# Designing a minibinder for holo-[acyl-carrier-protein] synthase

The surface covered by this binder is mostly β-sheet, with exposed hydrophobic side chains bordered by polar and charged ones. It belongs to bacterial holo-[acyl-carrier-protein] synthase, and the binder is a 71-residue protein with three helices. All structures and binding effects described here are computed, not measured.

Target sequence: MILGIGVDLIDVRRIEGIIFRWQHRFLKRIFTEKEIHHCNNKKNPAQRFATRFAAKHAFAKALFPKGADGIHFQHIEIDQRDERPSVNLWGKVKERADAFGVKNIHLMVSHDGDYAVANVVLEG

Starting binder: SIDLNKVQREVIKRNLPPGFFSPEDAELIKKVFEKLEKAMANAKSSKDIAEAVEQFEKDIKEALRKIRESQ

Backbone model:
């Protein structure tokens, strides 16, 4: 039933520093255009990028427990809605999720001050 | 089966510098992760999984709030 679990907890200030130095080059490598647009329209973009980054990492750990070499984080899109975020998948990530029989993706993201946390549970 | 204790230790170790949390704060986070592990080991349905994730969200937010307020 449970196919994988991932948790990630990160320091928002580390993400903020990376965004400050690398800006669009970092953002375009990791985030989709939809995610970039959404996060940049918020009062504290760094917190929003940090939650998406934590979610992508938690998802990758859940789907690839032995390591995620060659995974493109742009192929894991966090799509925020009113109450609960959801995940859109493409490419190699989608192929593996389908091959492993993933039927439900349980996702939470949150932040408090300088911390961002995400949890992913893959259910078959 | 999934070794949630290993995942928990790797998350804490890799994403935060050594000594970032006090021993008391690190223990608080560890207990939240242990509760999630126990709930997932006992989960029998999609509903059980969803409830465990929701409870983790509540527990981790409270733990992080306590850590922030004690600083």
């Amino acid at each position: 039933m449970i196919l994988g679990i991932g948790v990630d907890l990160i320091d928002v200030r580390r993400i903020e520093g990376i965004i400050f130095r690398w800006q669009h080059r970092f953002l375009k490598r990791i985030f989709t255009e939809k995610e970039i647009h959404h996060c940049n329209n918020k009062k504290n973009p760094a917190q929003r990028f940090a939650t998406r980054f934590a979610a992508k990492h938690a998802f990758a750990k859940a789907l690839f427990p032995k390591g995620a070499d060659g995974i493109h984080f742009q192929h894991i899109e966090i799509d925020q809605r009113d109450e609960r975020p959801s995940v859109n998948l493409w490419g190699k990530v989608k192929e593996r999720a389908d091959a492993f029989g993933v039927k439900n993706i349980h996702l939470m993201v949150s932040h408090d001050g300088d911390y961002a946390v995400a949890n992913v549970v893959l259910e078959g | 089966s999934i070794d949630l204790n290993k995942v928990q230790r790797e998350v804490i170790k890799r994403n935060l510098p050594p000594g970032f949390f006090s021993p008391e704060d690190a223990e608080l986070i560890k207990k939240v992760f242990e509760k999630l592990e126990k709930a997932m080991a006992n989960a029998k349905s999609s509903k059980d999984i969803a409830e465990a994730v929701e409870q983790f969200e509540k527990d981790i937010k409270e733990a992080l709030r306590k850590i922030r307020e004690s600083q």

Each design mutates the current lead, the best binder so far, and is compared with it. Residues belong to the binder unless marked as the target's.

## 1. K61S

Problem: Lys61, in helix 3, rests against target Ser110. What does K61S do?

Solution: Predicted affinity decreases sharply, and no reliable binding pose emerges. The position may need lysine's reach or charge.

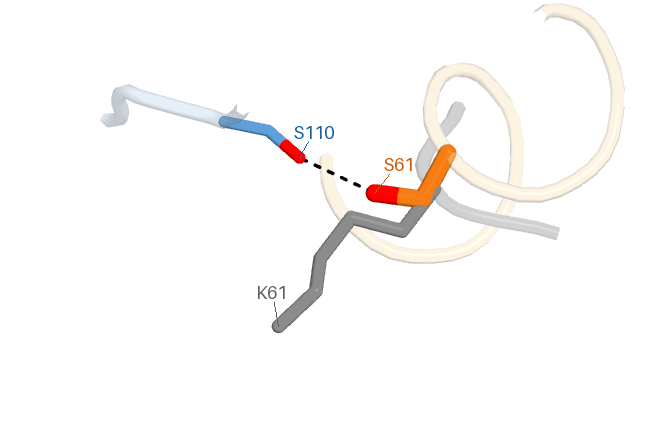
K61S near target Ser110, with the old side chain gray, the new one orange and target residues blue. Dashes in these pictures mark polar contacts in a single prediction; some don't hold up in repeat predictions, and the text doesn't count them.

## 2. S46H

Problem: Ser46, in helix 3, hydrogen-bonds to target Glu123. How does S46H fare?

Solution: It is predicted to be very damaging, leaving the binder's placement uncertain. Histidine can donate a hydrogen bond too, but its ring probably fits poorly here.

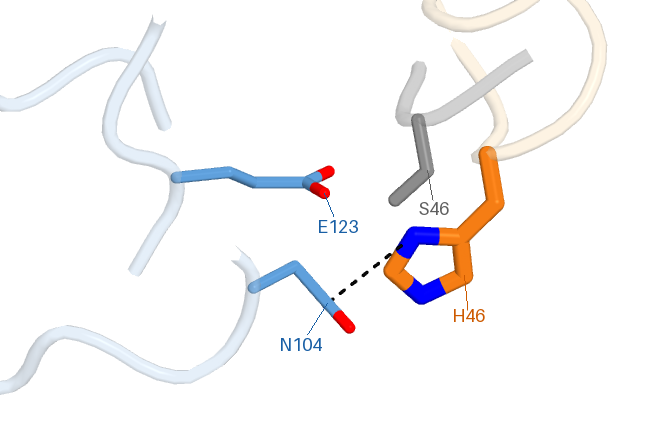
S46H beside target Asn104 and Glu123.

## 3. A50E, L64Y, R65F

Problem: In helix 3, Leu64 packs against target Leu9 and Tyr115, while Ala50 and Arg65 graze target His106 and Asp112, respectively. What follows from A50E, L64Y and R65F?

Solution: The design underperforms badly in silico, with no convincing complex. Tyrosine may crowd leucine's niche, though any of the three could be responsible.

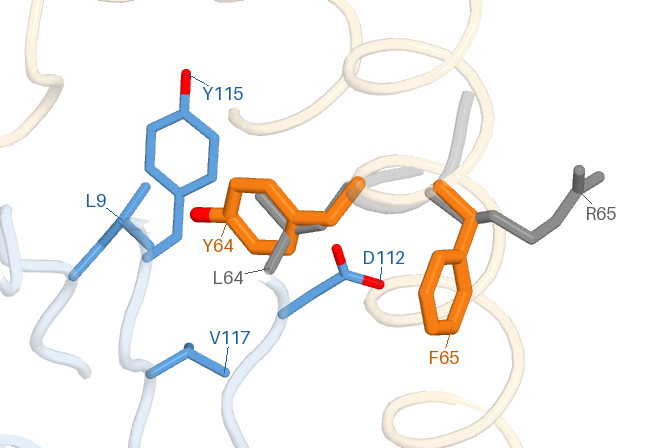
L64Y and R65F, overlaid on the earlier pose, with target Leu9, Asp112 and Tyr115.

## 4. I49E, A50S, F56W

Problem: Along helix 3, Ile49 contacts target Ile2, His106, Val121 and Glu123; Ala50 brushes target His106; and Phe56 covers target Met108, Val117 and Asn119. What about I49E, A50S and F56W?

Solution: This is expected to be a much weaker binder, and it lacks a dependable pose. Burying a charge near target Glu123 and enlarging a packed ring are both plausible causes.

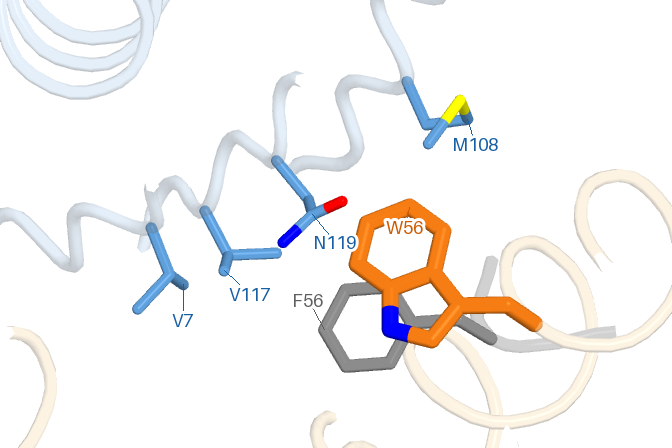
F56W among target Val7, Met108, Val117 and Asn119.

## 5. V53T, F56G

Problem: Val53 and Phe56, a helical turn apart, both lean on target Met108. How do V53T and F56G affect the design?

Solution: The pair is predicted to be strongly deleterious, and docking becomes uncertain. Glycine removes the ring and favors helices poorly, while threonine adds polarity, so the hydrophobic face probably suffers.

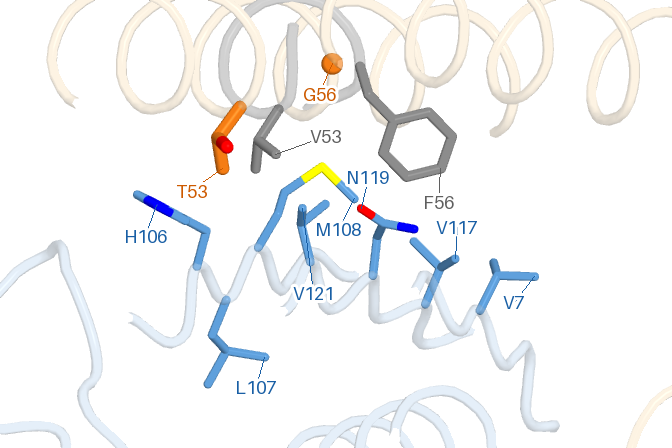
V53T and F56G facing target Met108, Val117, Asn119 and Val121.

## 6. L16Y, I67L

Problem: Loop residue Leu16 touches target Leu9, and Ile67 in helix 3 touches target Tyr115. What comes of L16Y with I67L?

Solution: Predicted affinity decreases, and the binder cannot be placed reliably. Tyrosine's bulk may be awkward, but its effect is inseparable from that of I67L.

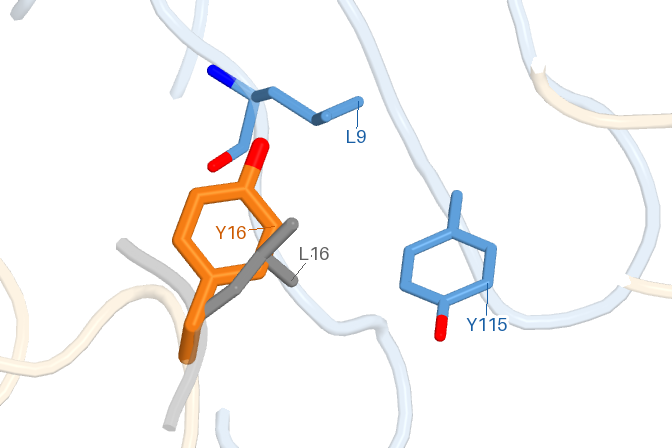
L16Y near target Leu9 and Tyr115.

## 7. E54Q

Problem: Glu54, in helix 3, forms a salt bridge with target Arg84. What happens when E54Q removes its charge?

Solution: The mutation is predicted to be neutral, so the starting binder remains the current lead. Gln54 has no lasting partner, while Gln8, Ile12 and Phe56 gain contacts with target Ile30, Phe73 and Val7, respectively. The bridge seems dispensable.

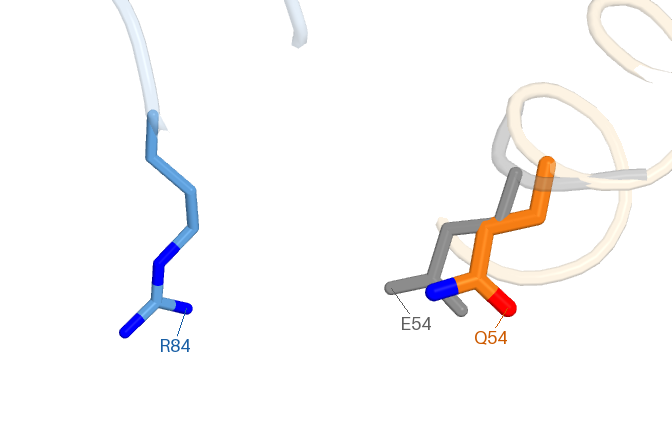
E54Q beside target Arg84.

## 8. V7H, R14E

Problem: In helix 1, Val7 skims target Ile5, and Arg14 skims target Lys61. What is the effect of V7H and R14E?

Solution: The design outperforms in silico and becomes the current lead. Neither new residue holds a steady contact, Leu16 leaves target Leu9, and binder Lys61 leaves target Ser110. Contacts do not explain the gain, although R14E might ease repulsion from target Lys61.

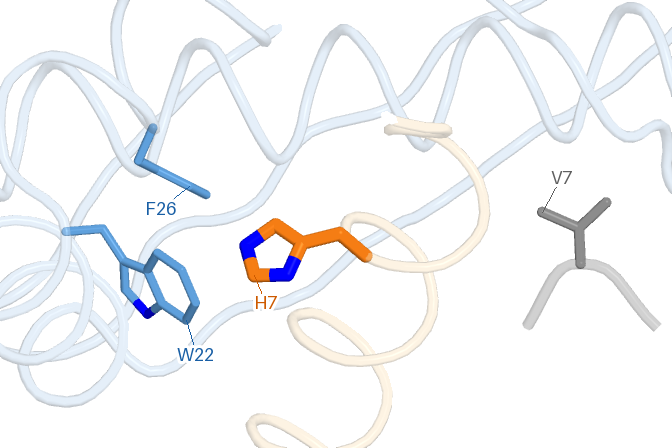
V7H with target Trp22 and Phe26, the old binder overlaid on the new pose.

## 9. F21P, I29W, L36H

Problem: Loop residue Phe21 lies against target Leu9 and Tyr115. In helix 2, Ile29 meets target Leu9, and Leu36 lightly touches target Val7 and Asn119. How do F21P, I29W and L36H fare?

Solution: They are predicted to be deleterious, with no well-defined pose. Together they may disrupt hydrophobic packing around target Leu9 or between the binder's helices.

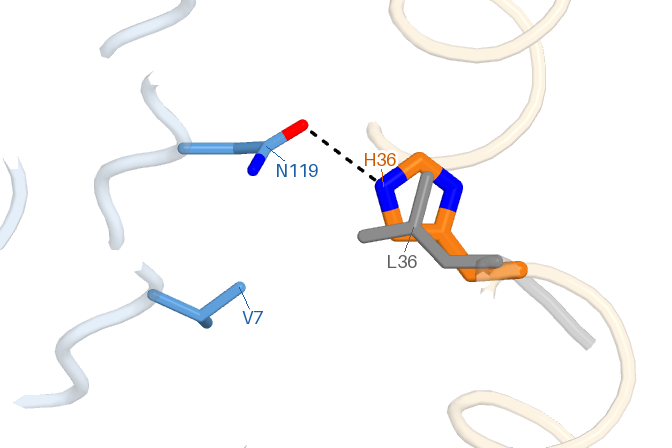
L36H near target Val7 and Asn119.

## 10. M40L

Problem: Met40, in helix 2, sits on target Ile2, Ile5 and Val121. What does M40L change?

Solution: Predicted affinity increases greatly, making this the current lead. Leu40 keeps the same partners, while Lys61 and Arg68 gain packing against target Ser110 and Asp112, respectively. Branched, less flexible leucine probably fits this aliphatic patch more snugly.

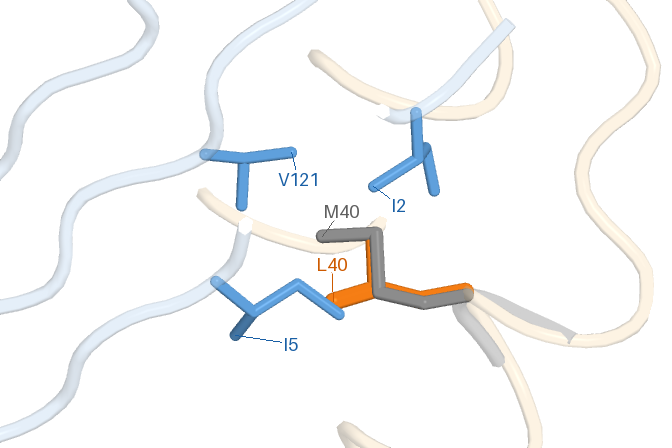
M40L against target Ile2, Ile5 and Val121.

## 11. Q71F

Problem: The terminal Gln71 hydrogen-bonds to target Tyr115. How does Q71F compare?

Solution: It underperforms in silico. Phe71 only grazes the tyrosine, apparently giving up a hydrogen bond for little packing.

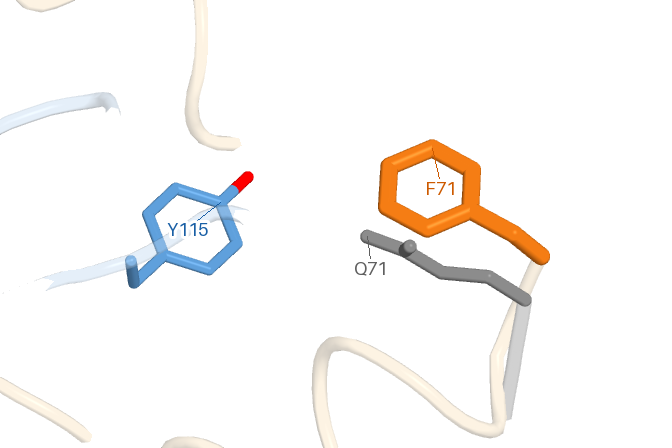
Q71F beside target Tyr115.

## 12. F20K, E57H

Problem: Loop residue Phe20 contacts target Asp11 and Tyr115, and Glu57 in helix 3 contacts target Met108. What do F20K and E57H bring?

Solution: They are predicted to be tolerated, without benefit, and are not kept. Lys20 forms a salt bridge with target Asp11. His57 packs broadly across the sheet, hydrogen-bonding to target Ser110 and the backbone of target Met108. Packing lost by Phe56, Ile67 and Arg68 may offset such gains.

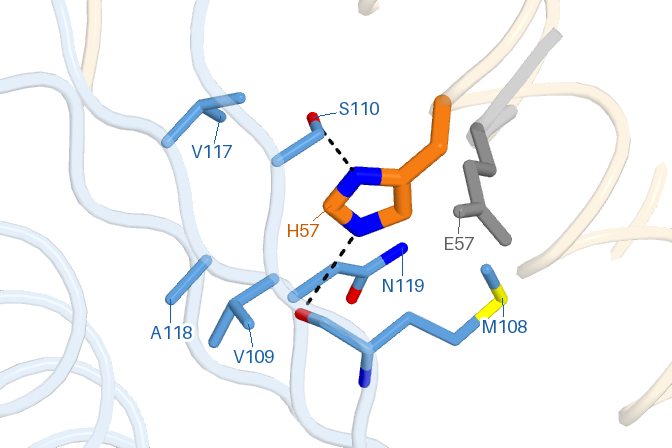
E57H with target Met108, Ser110, Val117 and Asn119.

## 13. L64E

Problem: In the current lead, Leu64 rests on target Tyr115. What results from L64E?

Solution: A far weaker binder is expected, with no trustworthy pose. Glutamate replaces a hydrophobic contact with a charge that nearby target Asp112 may repel.

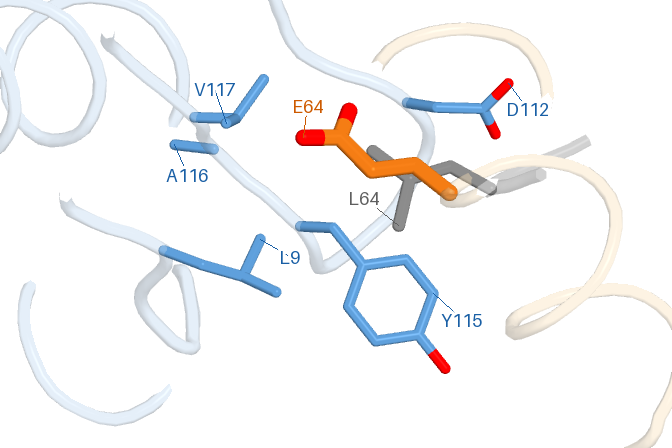
L64E, overlaid on the earlier pose, with target Leu9, Asp112 and Tyr115.

## 14. F20K, V32A

Problem: Phe20 touches target Asp11 and Tyr115, whereas Val32 in helix 2 has no consistent target partner. What about F20K with V32A?

Solution: Predicted affinity is about unchanged, and the current lead stays. Neither new residue engages the target steadily, and Ile67 and Gln71 release target Tyr115, suggesting that these peripheral contacts are not always needed.

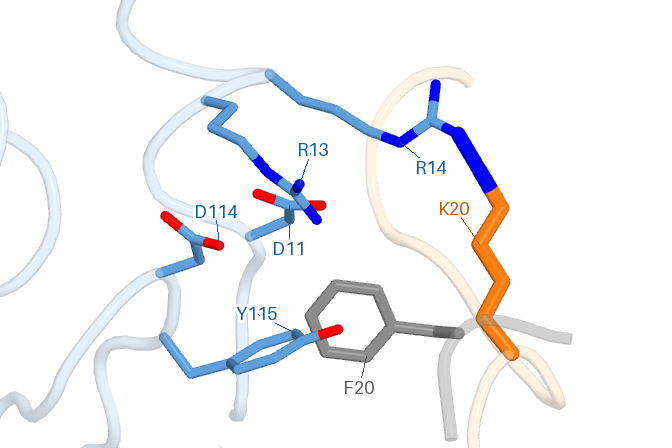
F20K near target Asp11, Asp114 and Tyr115.

## 15. K61N, R68K

Problem: In helix 3, Lys61 meets target Ser110, and Arg68 packs and forms a salt bridge with target Asp112. How do K61N and R68K fare?

Solution: They are predicted to be highly damaging. Asn61 hydrogen-bonds to target Ser110, but Lys68 merely brushes target Gly113, and Ile67 loses target Tyr115. Both the lost bridge and the shortening at 61, as in design 1, may contribute.

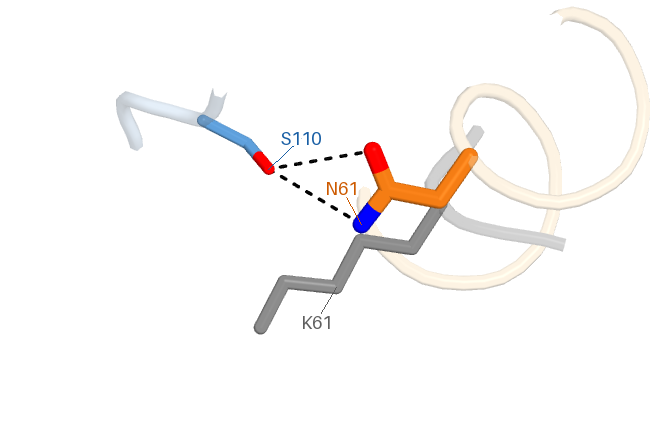
K61N beside target Ser110.

## 16. I2V, L4F, A50S

Problem: Near the binder's N-terminus, Ile2 skims target residues 2 to 5 and Leu4 packs against target Ile5; Ala50 grazes target His106. What do I2V, L4F and A50S do?

Solution: The set is predicted to be neutral and is not carried forward. Val2 and Phe4 make no persistent contacts, and Ser50 still grazes target His106. These positions seem fairly permissive.

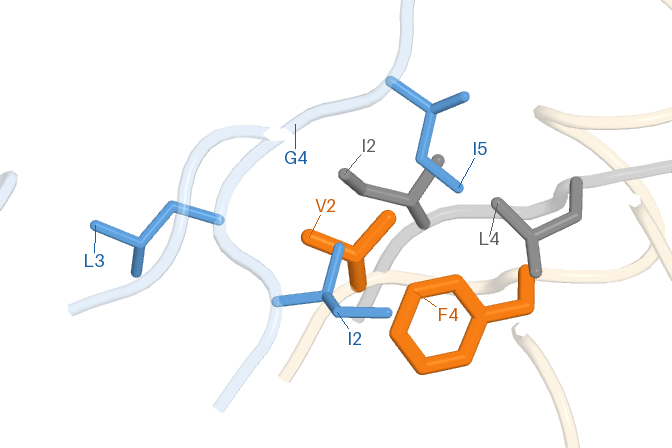
I2V and L4F with target Ile2, Leu3, Gly4 and Ile5.

## 17. N5K, F20K, E37F

Problem: Asn5 in helix 1 and Glu37 in helix 2 lack stable target contacts, while Phe20 meets target Asp11 and Tyr115. What follows from N5K, F20K and E37F?

Solution: The combination is predicted to be highly advantageous and becomes the current lead. Phe37 packs against target Ile5, Lys20 and Asn15 hydrogen-bond to the backbone of target Leu9, and Val11 gains target Val7. Lys5 stays unengaged, and Ile67, Arg68 and Gln71 lose some contact. Since earlier designs containing F20K are neutral, added hydrophobic cover from Phe37 is a plausible cause, but no design isolates it.

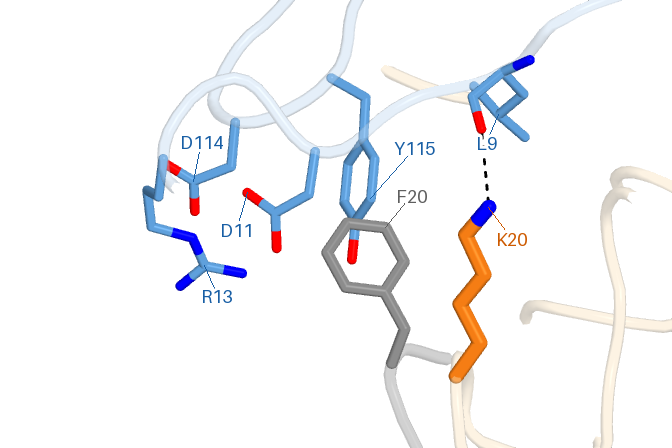
F20K with target Leu9, Asp11 and Tyr115.

## What the target wants

Design 17 is the best overall, carrying N5K, V7H, R14E, F20K, E37F and M40L. It far outperforms the start in silico, and in its confidently modelled complex Glu14 forms a salt bridge with target Lys61.

Final binder: SIDLKKHQREVIKENLPPGKFSPEDAELIKKVFEKLFKALANAKSSKDIAEAVEQFEKDIKEALRKIRESQ

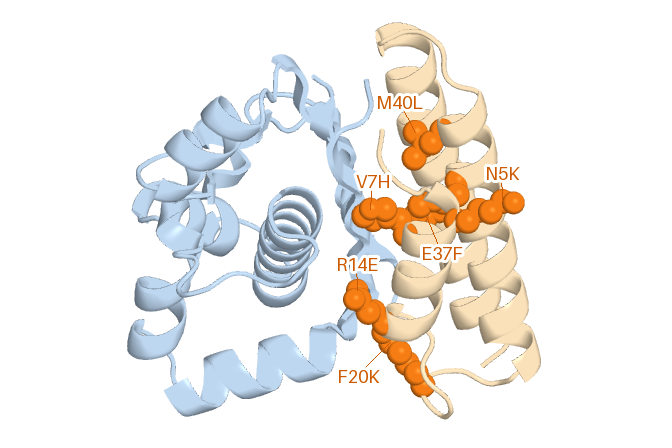
The final complex, with the target pale blue, the binder pale orange and side chains that differ from the start as orange spheres.

The predictions favor a hydrophobic face fitted to the sheet. Phe37, Leu40 and Ile49 cover the patch formed by target Ile2, Ile5 and Val121; Val53, Phe56 and Ile60 cover target Met108 and Val117; and Phe21 and Leu64 cover target Leu9 and Tyr115. Single mutations support leucine at 40 and 64 most directly.

Around this face, they favor a small hydrogen-bonding serine at 46, a long lysine at 61 and probably arginine at 68, with Asn15 and Lys20 reaching the target's backbone. They argue against charge at 64, bulk at 46 and shortening at 61, and less directly against resizing Phe56 or placing a charge at 49.